This site on the transcriptional regulator WhiB from Pseudonocardiaceae posed a problem of mixed chemistry. Aromatic and aliphatic side chains lay among acidic and basic ones, so a binder had to cover greasy surface while accommodating charges of both signs. Every structure here was computed, and every verdict on binding came from a predicted interface, not a measurement.

The target sequence: MPAPESLHYGRLDAAGRFAEADPHQLHRQVESTVERGCRDAAPEEFFPADGTRFSREALLEERDRIDTLCRSCPVREECLAAALLRGEIYGGWGGLTQPDYQVVQRLWRQRKSDRAA

The starting nanobody, numbered sequentially along its chain like the target: QVQLQESGGGLVQAGGSLRLSCAASGSTSGIFMMGWYRQAPGKEREQVAGILKNGKTIYADSVKGRFTISRDNDTVYLQMNSLKPEDTAVYYCAAHDGGGGFGGYGPEYWGQGTQVTVSS

Predicted complex (target, then binder):
């Protein structure tokens, strides 16, 4: 799992605004948004093939590909937050590649554990 | 429309095994992943395991080596071995449908849940 970068902390912070949100409501917001670049994308665009390895170069290429689909999405933060609230452990969500999502997911769980009381 | 029906939950002693089944029916051709989530009282729901249409499997770190997901057509199984009290939860079958675009639709379909209780 790659080391966290400023990208991951920025996305984690943005998703944190939704930490107490209803995941069903977030899901409905995302679902009803027609301006999503992923609407006609095949599921494998966000679920890498088994055994996929992300060298640094491959990761940068994958980030660019995902950014083409997601950078202008008006519900990008909601998509990420909904995935985190559902406990998704695989796939690309909210403008993150699959490996970047896994870094953010780990940080999200750690913050929730640190605040549990 | 897709309907999911779980079975196989129950009470078991620590170290024991259970096998969950989830049968999908209806318009299932659009499903690209099926799997299980679980939620214990006072905890957030978490994905436990998933299996993609192409056969790829995924597991939460907490269950790797103990749980095995498999698929036979539209029925998905979760073999749970070496069960621990912390595995106690309601287990939900869920299916991801790619028909409305990915990224926003998380699991579209959920089962009613089946209780798994692991006693010490």

At the start, the binder's framework residues Tyr37 and Gln47 hydrogen-bonded to the target's Gly87–Ile89 loop, while its Glu44 and Glu46 paired with the target's Lys112 and Arg109. All three CDRs also made contact.

Trial 1 combined K53R in CDR2 with Y105F in CDR3. The binder's Lys53 had no stable contact, and its Tyr105 only grazed the target's Glu31. The predicted grip tightened, and this became the working design. Arg53 also stayed clear, but Phe105 settled against the target's Cys38, Pro43, Phe46 and Phe47, while the binder's Phe102 left the target's Phe46 and Trp93. Losing the hydroxyl plausibly suited this nonpolar patch, though neither mutation was isolated here.

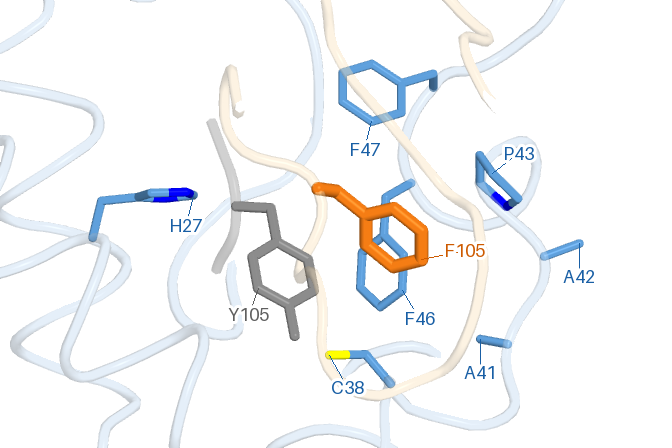
Y105F near the target's Cys38, Pro43, Phe46 and Phe47, with the old side chain gray, the new one orange and target residues blue. The close-ups each come from a single predicted structure, whose polar contacts are dashed; the text goes by what most predictions agree on, which may be fewer bonds.

Trial 2 made I58K in CDR2, where the isoleucine rested on the target's Ile89 and Tyr90. Predicted affinity fell, and the mutation was dropped. Lys58 kept Tyr90 and gained a salt bridge to the target's Asp50 and a hydrogen bond to its Pro48 backbone, but left Ile89. Polar bonds, which compete with water, apparently did not repay the lost hydrophobic packing.

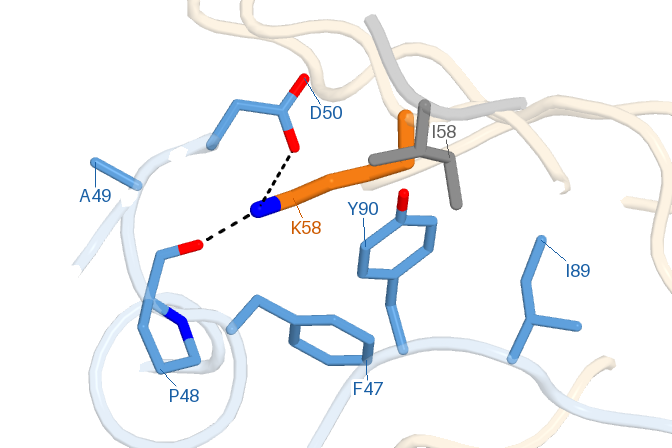
I58K with the target's Pro48, Asp50, Ile89 and Tyr90.

Trial 3 tested K56V, replacing a CDR2 lysine that lay against the target's Ala49 and Tyr90. In the prediction it was inconsequential for binding, so Lys56 stayed. The valine touched the target's Asp50 instead, suggesting that neither the lysine's length nor its charge was essential.

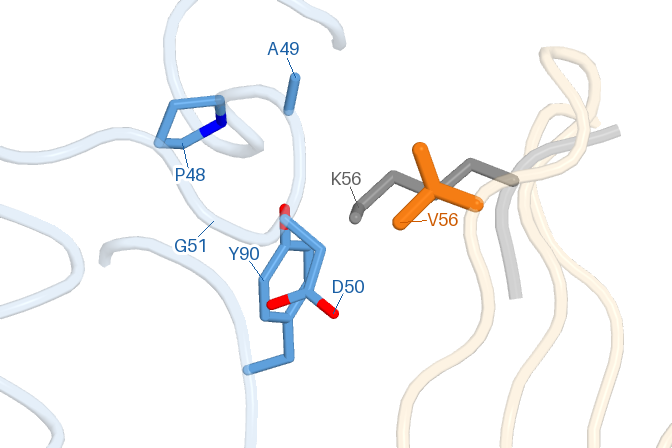
K56V beside the target's Ala49, Asp50 and Tyr90.

Trial 4 introduced P107G in CDR3, whose proline leaned on the target's Arg86. According to the model, binding was likely unaffected, and the proline was retained. Gly107 merely brushed the target's His27 and Glu31. The binder's Phe105 left the target's Pro43 and Phe46, but its Phe102 took up Phe46, so rearrangement may have offset the losses.

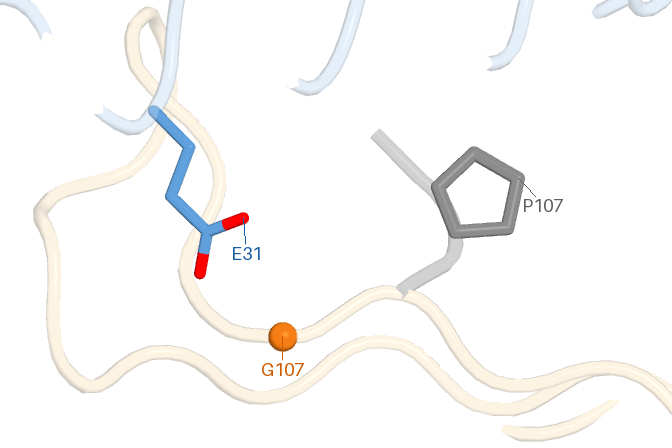
P107G near the target's Glu31, with the old binder laid onto the new pose.

Trial 5 made F102N in CDR3, where the phenylalanine now only skimmed the target's Glu31, Arg36 and Arg39. The binder was predicted to become stickier, and the mutation joined the working design. Asn102 itself scarcely reached Glu31, so new contacts did not explain the gain. A small polar residue may simply have suited these charged surroundings better than an unburied ring.

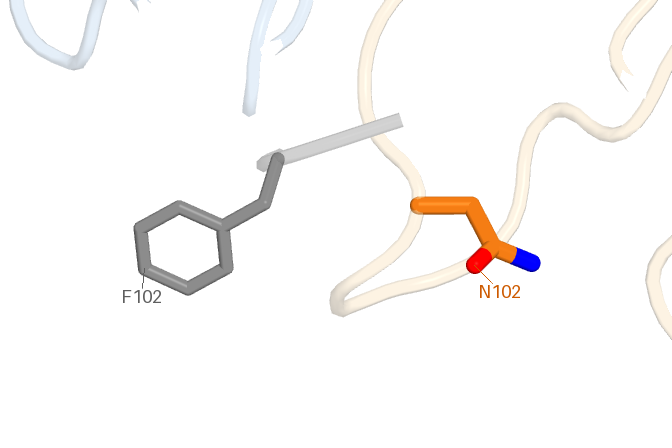
F102N, with the old binder laid onto the new pose and no target residue close enough to draw.

Trial 6 paired N102F with F105Y, restoring both starting residues. The binder's Asn102 had little contact, whereas its Phe105 lay against the target's Cys38, Ala42, Pro43, Phe46 and Phe47. The pair appeared to impair modelled binding greatly and was discarded. Phe102 nestled among target residues including Cys38, Phe46 and Trp93, while Tyr105 lost Cys38 and Ala42 and hydrogen-bonded to the target's Ala41 backbone. The two rings may have competed for one patch. Arg53 was still present, so it seemed unable to sustain the earlier gains alone.

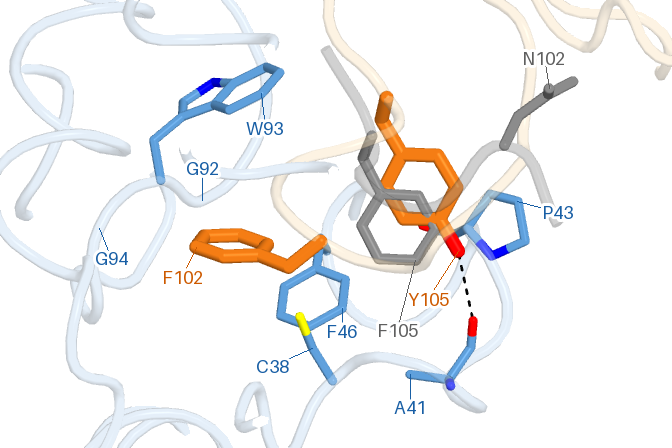
F105Y and N102F with the target's Cys38, Ala41, Phe46 and Trp93.

Trial 7 returned to I58K, now with Asn102 in the binder and Ile58 still on the target's Ile89 and Tyr90. The computed grip loosened, and the isoleucine stayed. Lys58 again formed a salt bridge with the target's Asp50 and gave up Ile89, supporting the inference that nonpolar fit mattered more here than charge pairing.

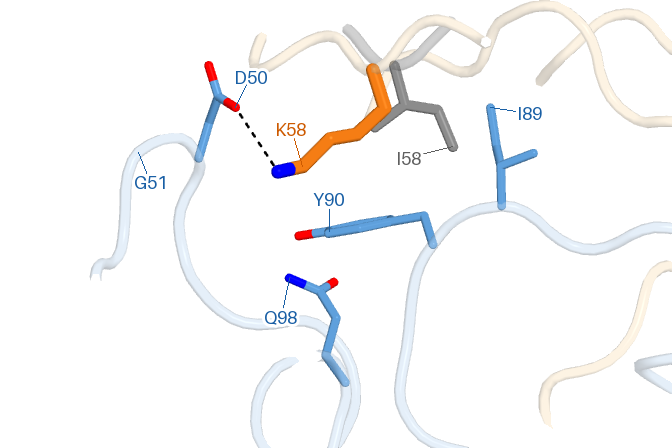
I58K among the target's Asp50, Ile89 and Tyr90.

Trial 8 joined L52P in CDR2 with E108A in CDR3. The leucine hardly touched the target's Phe47, and the glutamate sat near the target's like-charged Glu31. Predicted affinity was level, and neither mutation was kept. Pro52 grazed the target's Tyr90, and Ala108 had no lasting contact. Either the repulsion had cost little or the two changes cancelled.

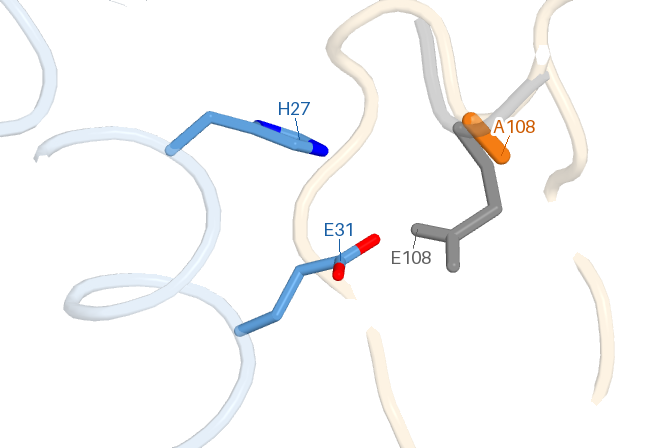
E108A near the target's His27 and Glu31.

Trial 9 tested M33I in CDR1, where the methionine touched the target's Phe47. The change was predicted to harm binding and was set aside. Ile33 still met Phe47, so the contacts offered little explanation, although a branched side chain may have fitted less easily than flexible methionine.

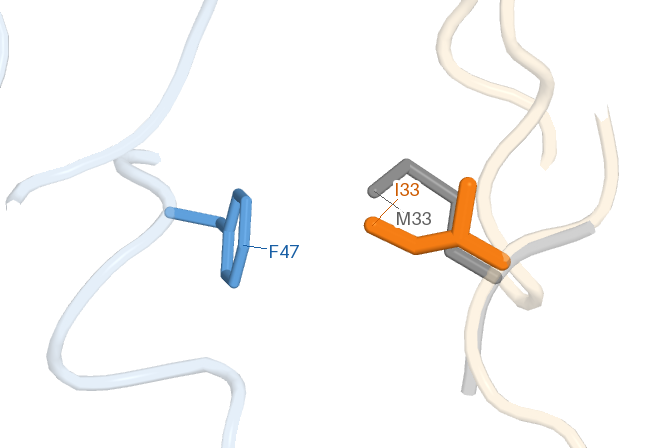
M33I against the target's Phe47.

Trial 10 made K56R at the binder lysine lying on the target's Ala49 and Tyr90. The model indicated no likely effect on binding, and the working design stood. Arg56 kept Ala49 and hydrogen-bonded to the target's Tyr90 and Pro48 backbone. Together with the valine result, this suggested a tolerant position where extra bonds bought little.

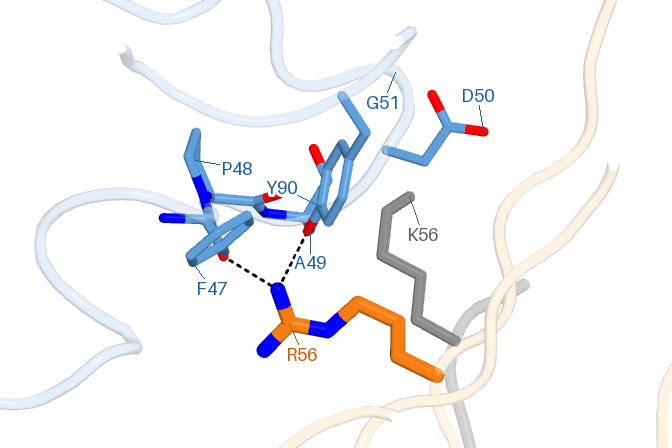
K56R with the target's Pro48, Ala49 and Tyr90.

Trial 11 introduced F32T in CDR1, replacing a ring that covered the target's Pro43 and Phe47. The binder became far less sticky in the prediction, so Phe32 remained. Threonine only brushed Pro43 and lost Phe47. Proline and phenylalanine both offer good surfaces for an aromatic ring, which a short polar side chain probably could not replace.

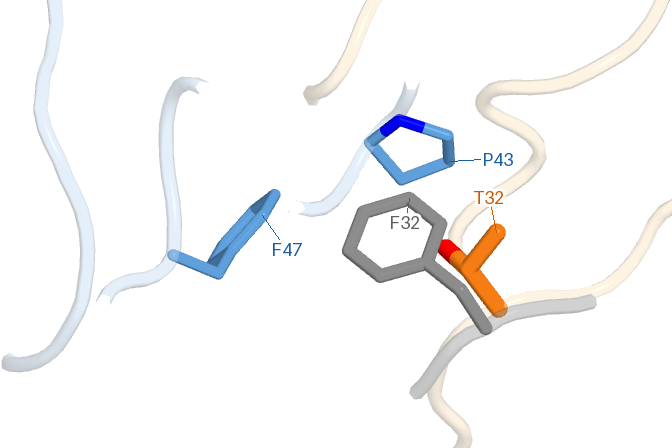
F32T facing the target's Pro43 and Phe47.

Trial 12 made H96A in CDR3, where the histidine lightly touched the target's Glu88 and Trp93. It appeared to have no effect on computed binding and was not adopted. Ala96 made no persistent contact, implying that the histidine had contributed little. The binder's Ile58 also slipped off the target's Ile89, so losing that contact was not always costly.

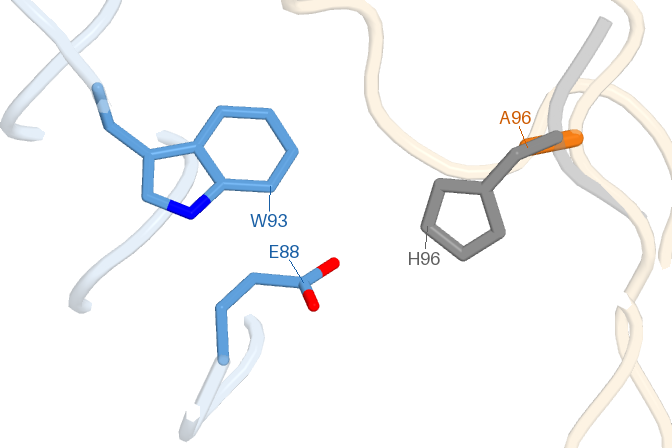
H96A near the target's Glu88 and Trp93.

Trial 13 tested I58Q at the binder's contact with the target's Ile89 and Tyr90. The predicted grip loosened, and Ile58 was kept. Glutamine held only Tyr90, and the salt bridge from the binder's Glu46 to the target's Arg109 disappeared. Since a neutral replacement also fared worse, the lysine's charge was probably not the whole problem.

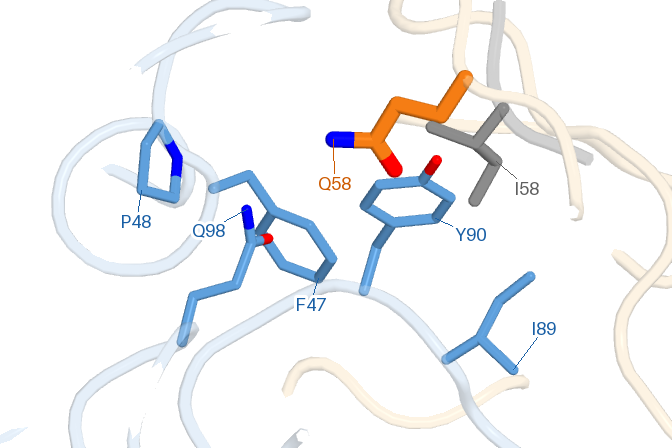
I58Q beside the target's Ile89 and Tyr90.

Trial 14 made Y59I in CDR2, whose tyrosine just reached the target's Ile89. Predicted affinity was about the same, and the tyrosine stayed. Ile59 touched Ile89 just as faintly, suggesting that the aromatic ring was dispensable for binding.

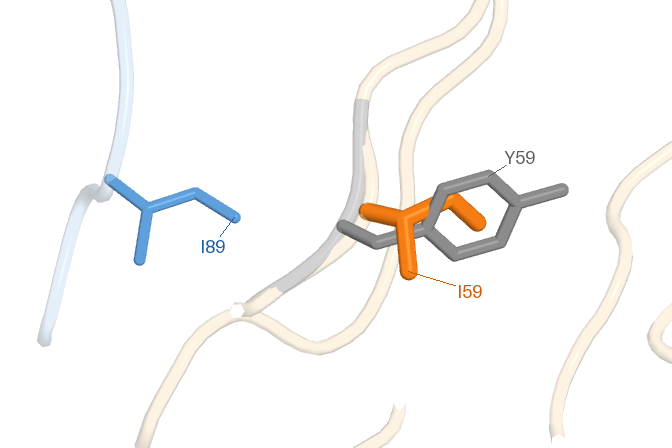
Y59I near the target's Ile89.

Trial 15 tried Y59M at the same marginal contact with the target's Ile89. It was inconsequential for modelled binding and was not retained. Methionine came no further into the interface. The bridge from the binder's Glu46 to the target's Arg109 lapsed here without penalty, so it may have been secondary.

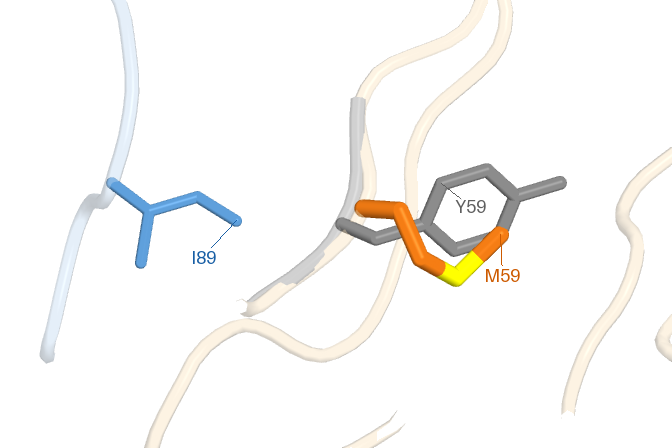
Y59M near the target's Ile89.

Trial 16 combined I58L with G103W in CDR3. The binder's Ile58 sat on the target's Ile89 and Tyr90, while its Gly103 skimmed the target's Glu31 and Arg36. By the model's account, binding was likely much diminished, and both were rejected. Leu58 retained only Tyr90, Trp103 scarcely met Arg36, and the binder's Phe105 lost the target's Ala42, Pro43 and Phe47. Bulk in place of glycine may have distorted CDR3, but the leucine could have shared the blame.

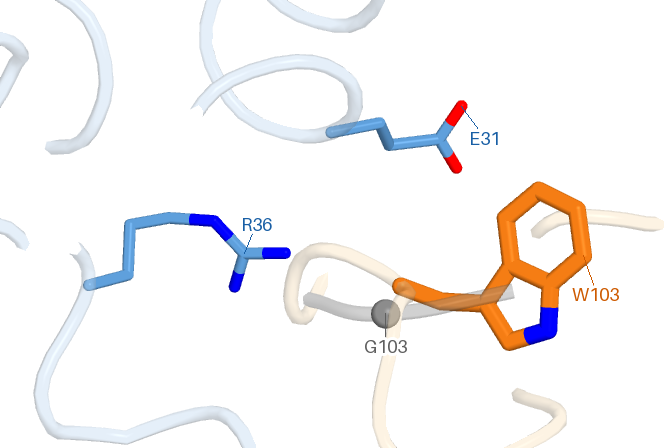
G103W near the target's Glu31 and Arg36.

Trial 17 made Y59S, again replacing the binder tyrosine that grazed the target's Ile89. The binder was predicted to be no more or less sticky, and the working design was unchanged. Serine kept the same faint contact, so neither size nor polarity seemed important here.

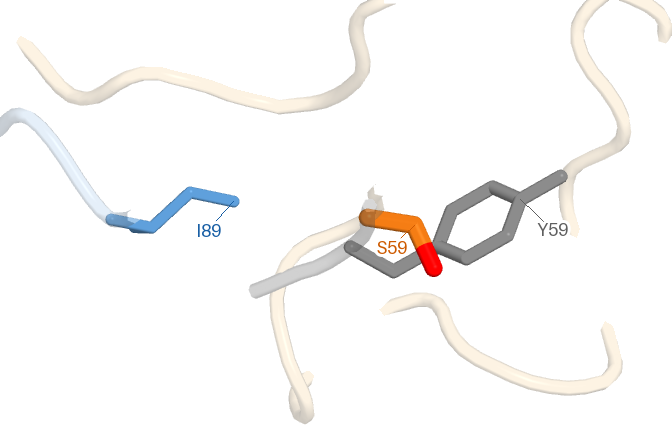
Y59S near the target's Ile89.

Trial 18 paired P107Y with E108A. The binder's proline rested on the target's Arg86, and its glutamate lay close to the target's Glu31. The pair appeared to impair predicted binding and was dropped. Tyr107 left Arg86, both new residues only brushed the target's His27, and CDR2 lost some packing on the target's Ile89 and Tyr90. Because E108A had been tolerated alongside L52P, the bulky tyrosine was the likelier cause, though it was not tested alone.

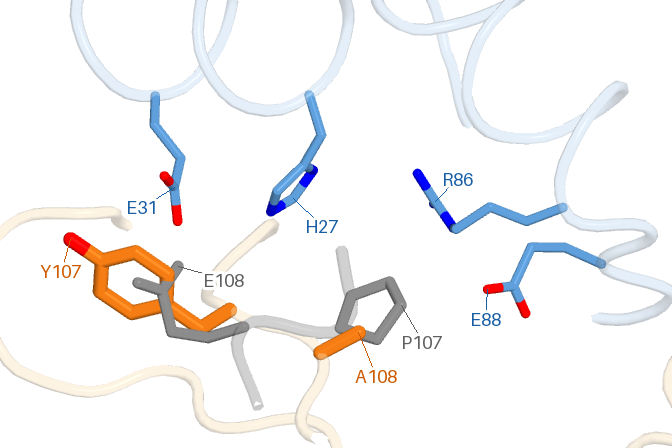
P107Y and E108A with the target's His27, Glu31, Arg86 and Glu88.

Trial 19 introduced H96K, replacing the binder histidine that lightly touched the target's Glu88 and Trp93. The predicted grip tightened, and the mutation was carried forward. Lys96 formed a salt bridge with Glu88 and lay against Trp93, despite the target's like-charged Arg86 nearby. The binder's Phe105 traded the target's Ala42, Pro43 and Phe47 for Cys79 and Trp93, and its Asn102 hydrogen-bonded to the target's Arg36. Lysine's long chain and terminal charge probably supplied what histidine and alanine could not, though the CDR3 rearrangement may also have helped.

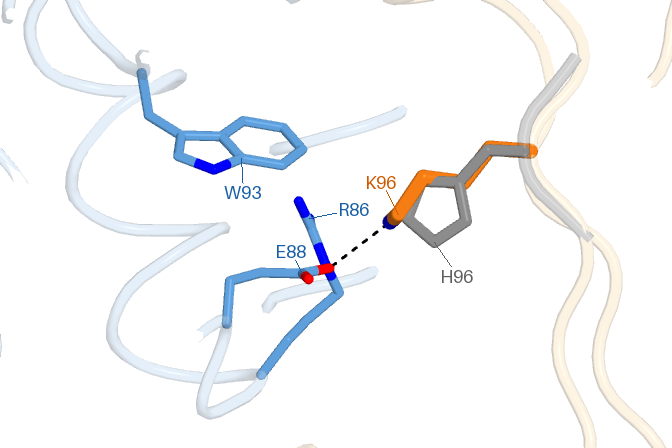
H96K with the target's Arg86, Glu88 and Trp93.

That design, carrying K53R, H96K, F102N and Y105F, was the best overall. Its predicted binding was far better than the starting nanobody's, with moderate confidence in the modelled interface.

The final sequence: QVQLQESGGGLVQAGGSLRLSCAASGSTSGIFMMGWYRQAPGKEREQVAGILRNGKTIYADSVKGRFTISRDNDTVYLQMNSLKPEDTAVYYCAAKDGGGGNGGFGPEYWGQGTQVTVSS

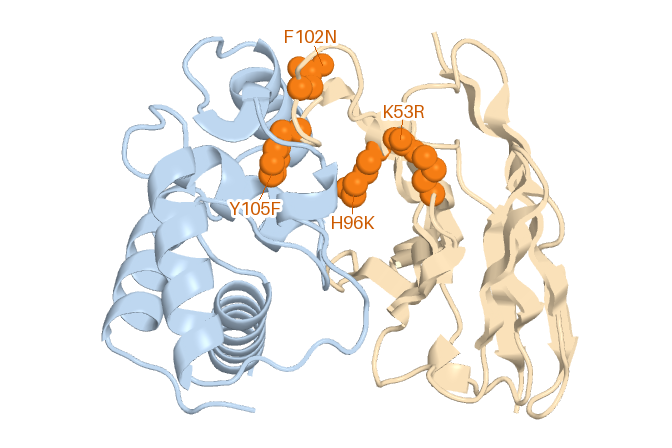
The final complex, with the target pale blue, the binder pale orange and side chains that differ from the start as orange spheres.

For this target, the predictions favored well-placed nonpolar side chains: an aromatic ring at binder position 32 over the target's Pro43 and Phe47, isoleucine at 58 against its Ile89 and Tyr90, and phenylalanine at 105 among its Cys38, Phe46, Cys79 and Trp93. They also favored lysine at binder position 96, reaching the target's Glu88, and small, polar asparagine at 102, near its Arg36. The binder's Tyr37 and Gln47 held the target's Gly87–Ile89 loop in both the starting and final models, but were never varied.

Binder positions 56 and 59 tolerated every substitution tried. The predictions argued against shrinking Phe32, branching Met33, putting polar residues at 58, or restoring Phe102 and Tyr105 together. With less certainty, since each came with a second mutation, they also disfavored large aromatics at binder positions 103 and 107.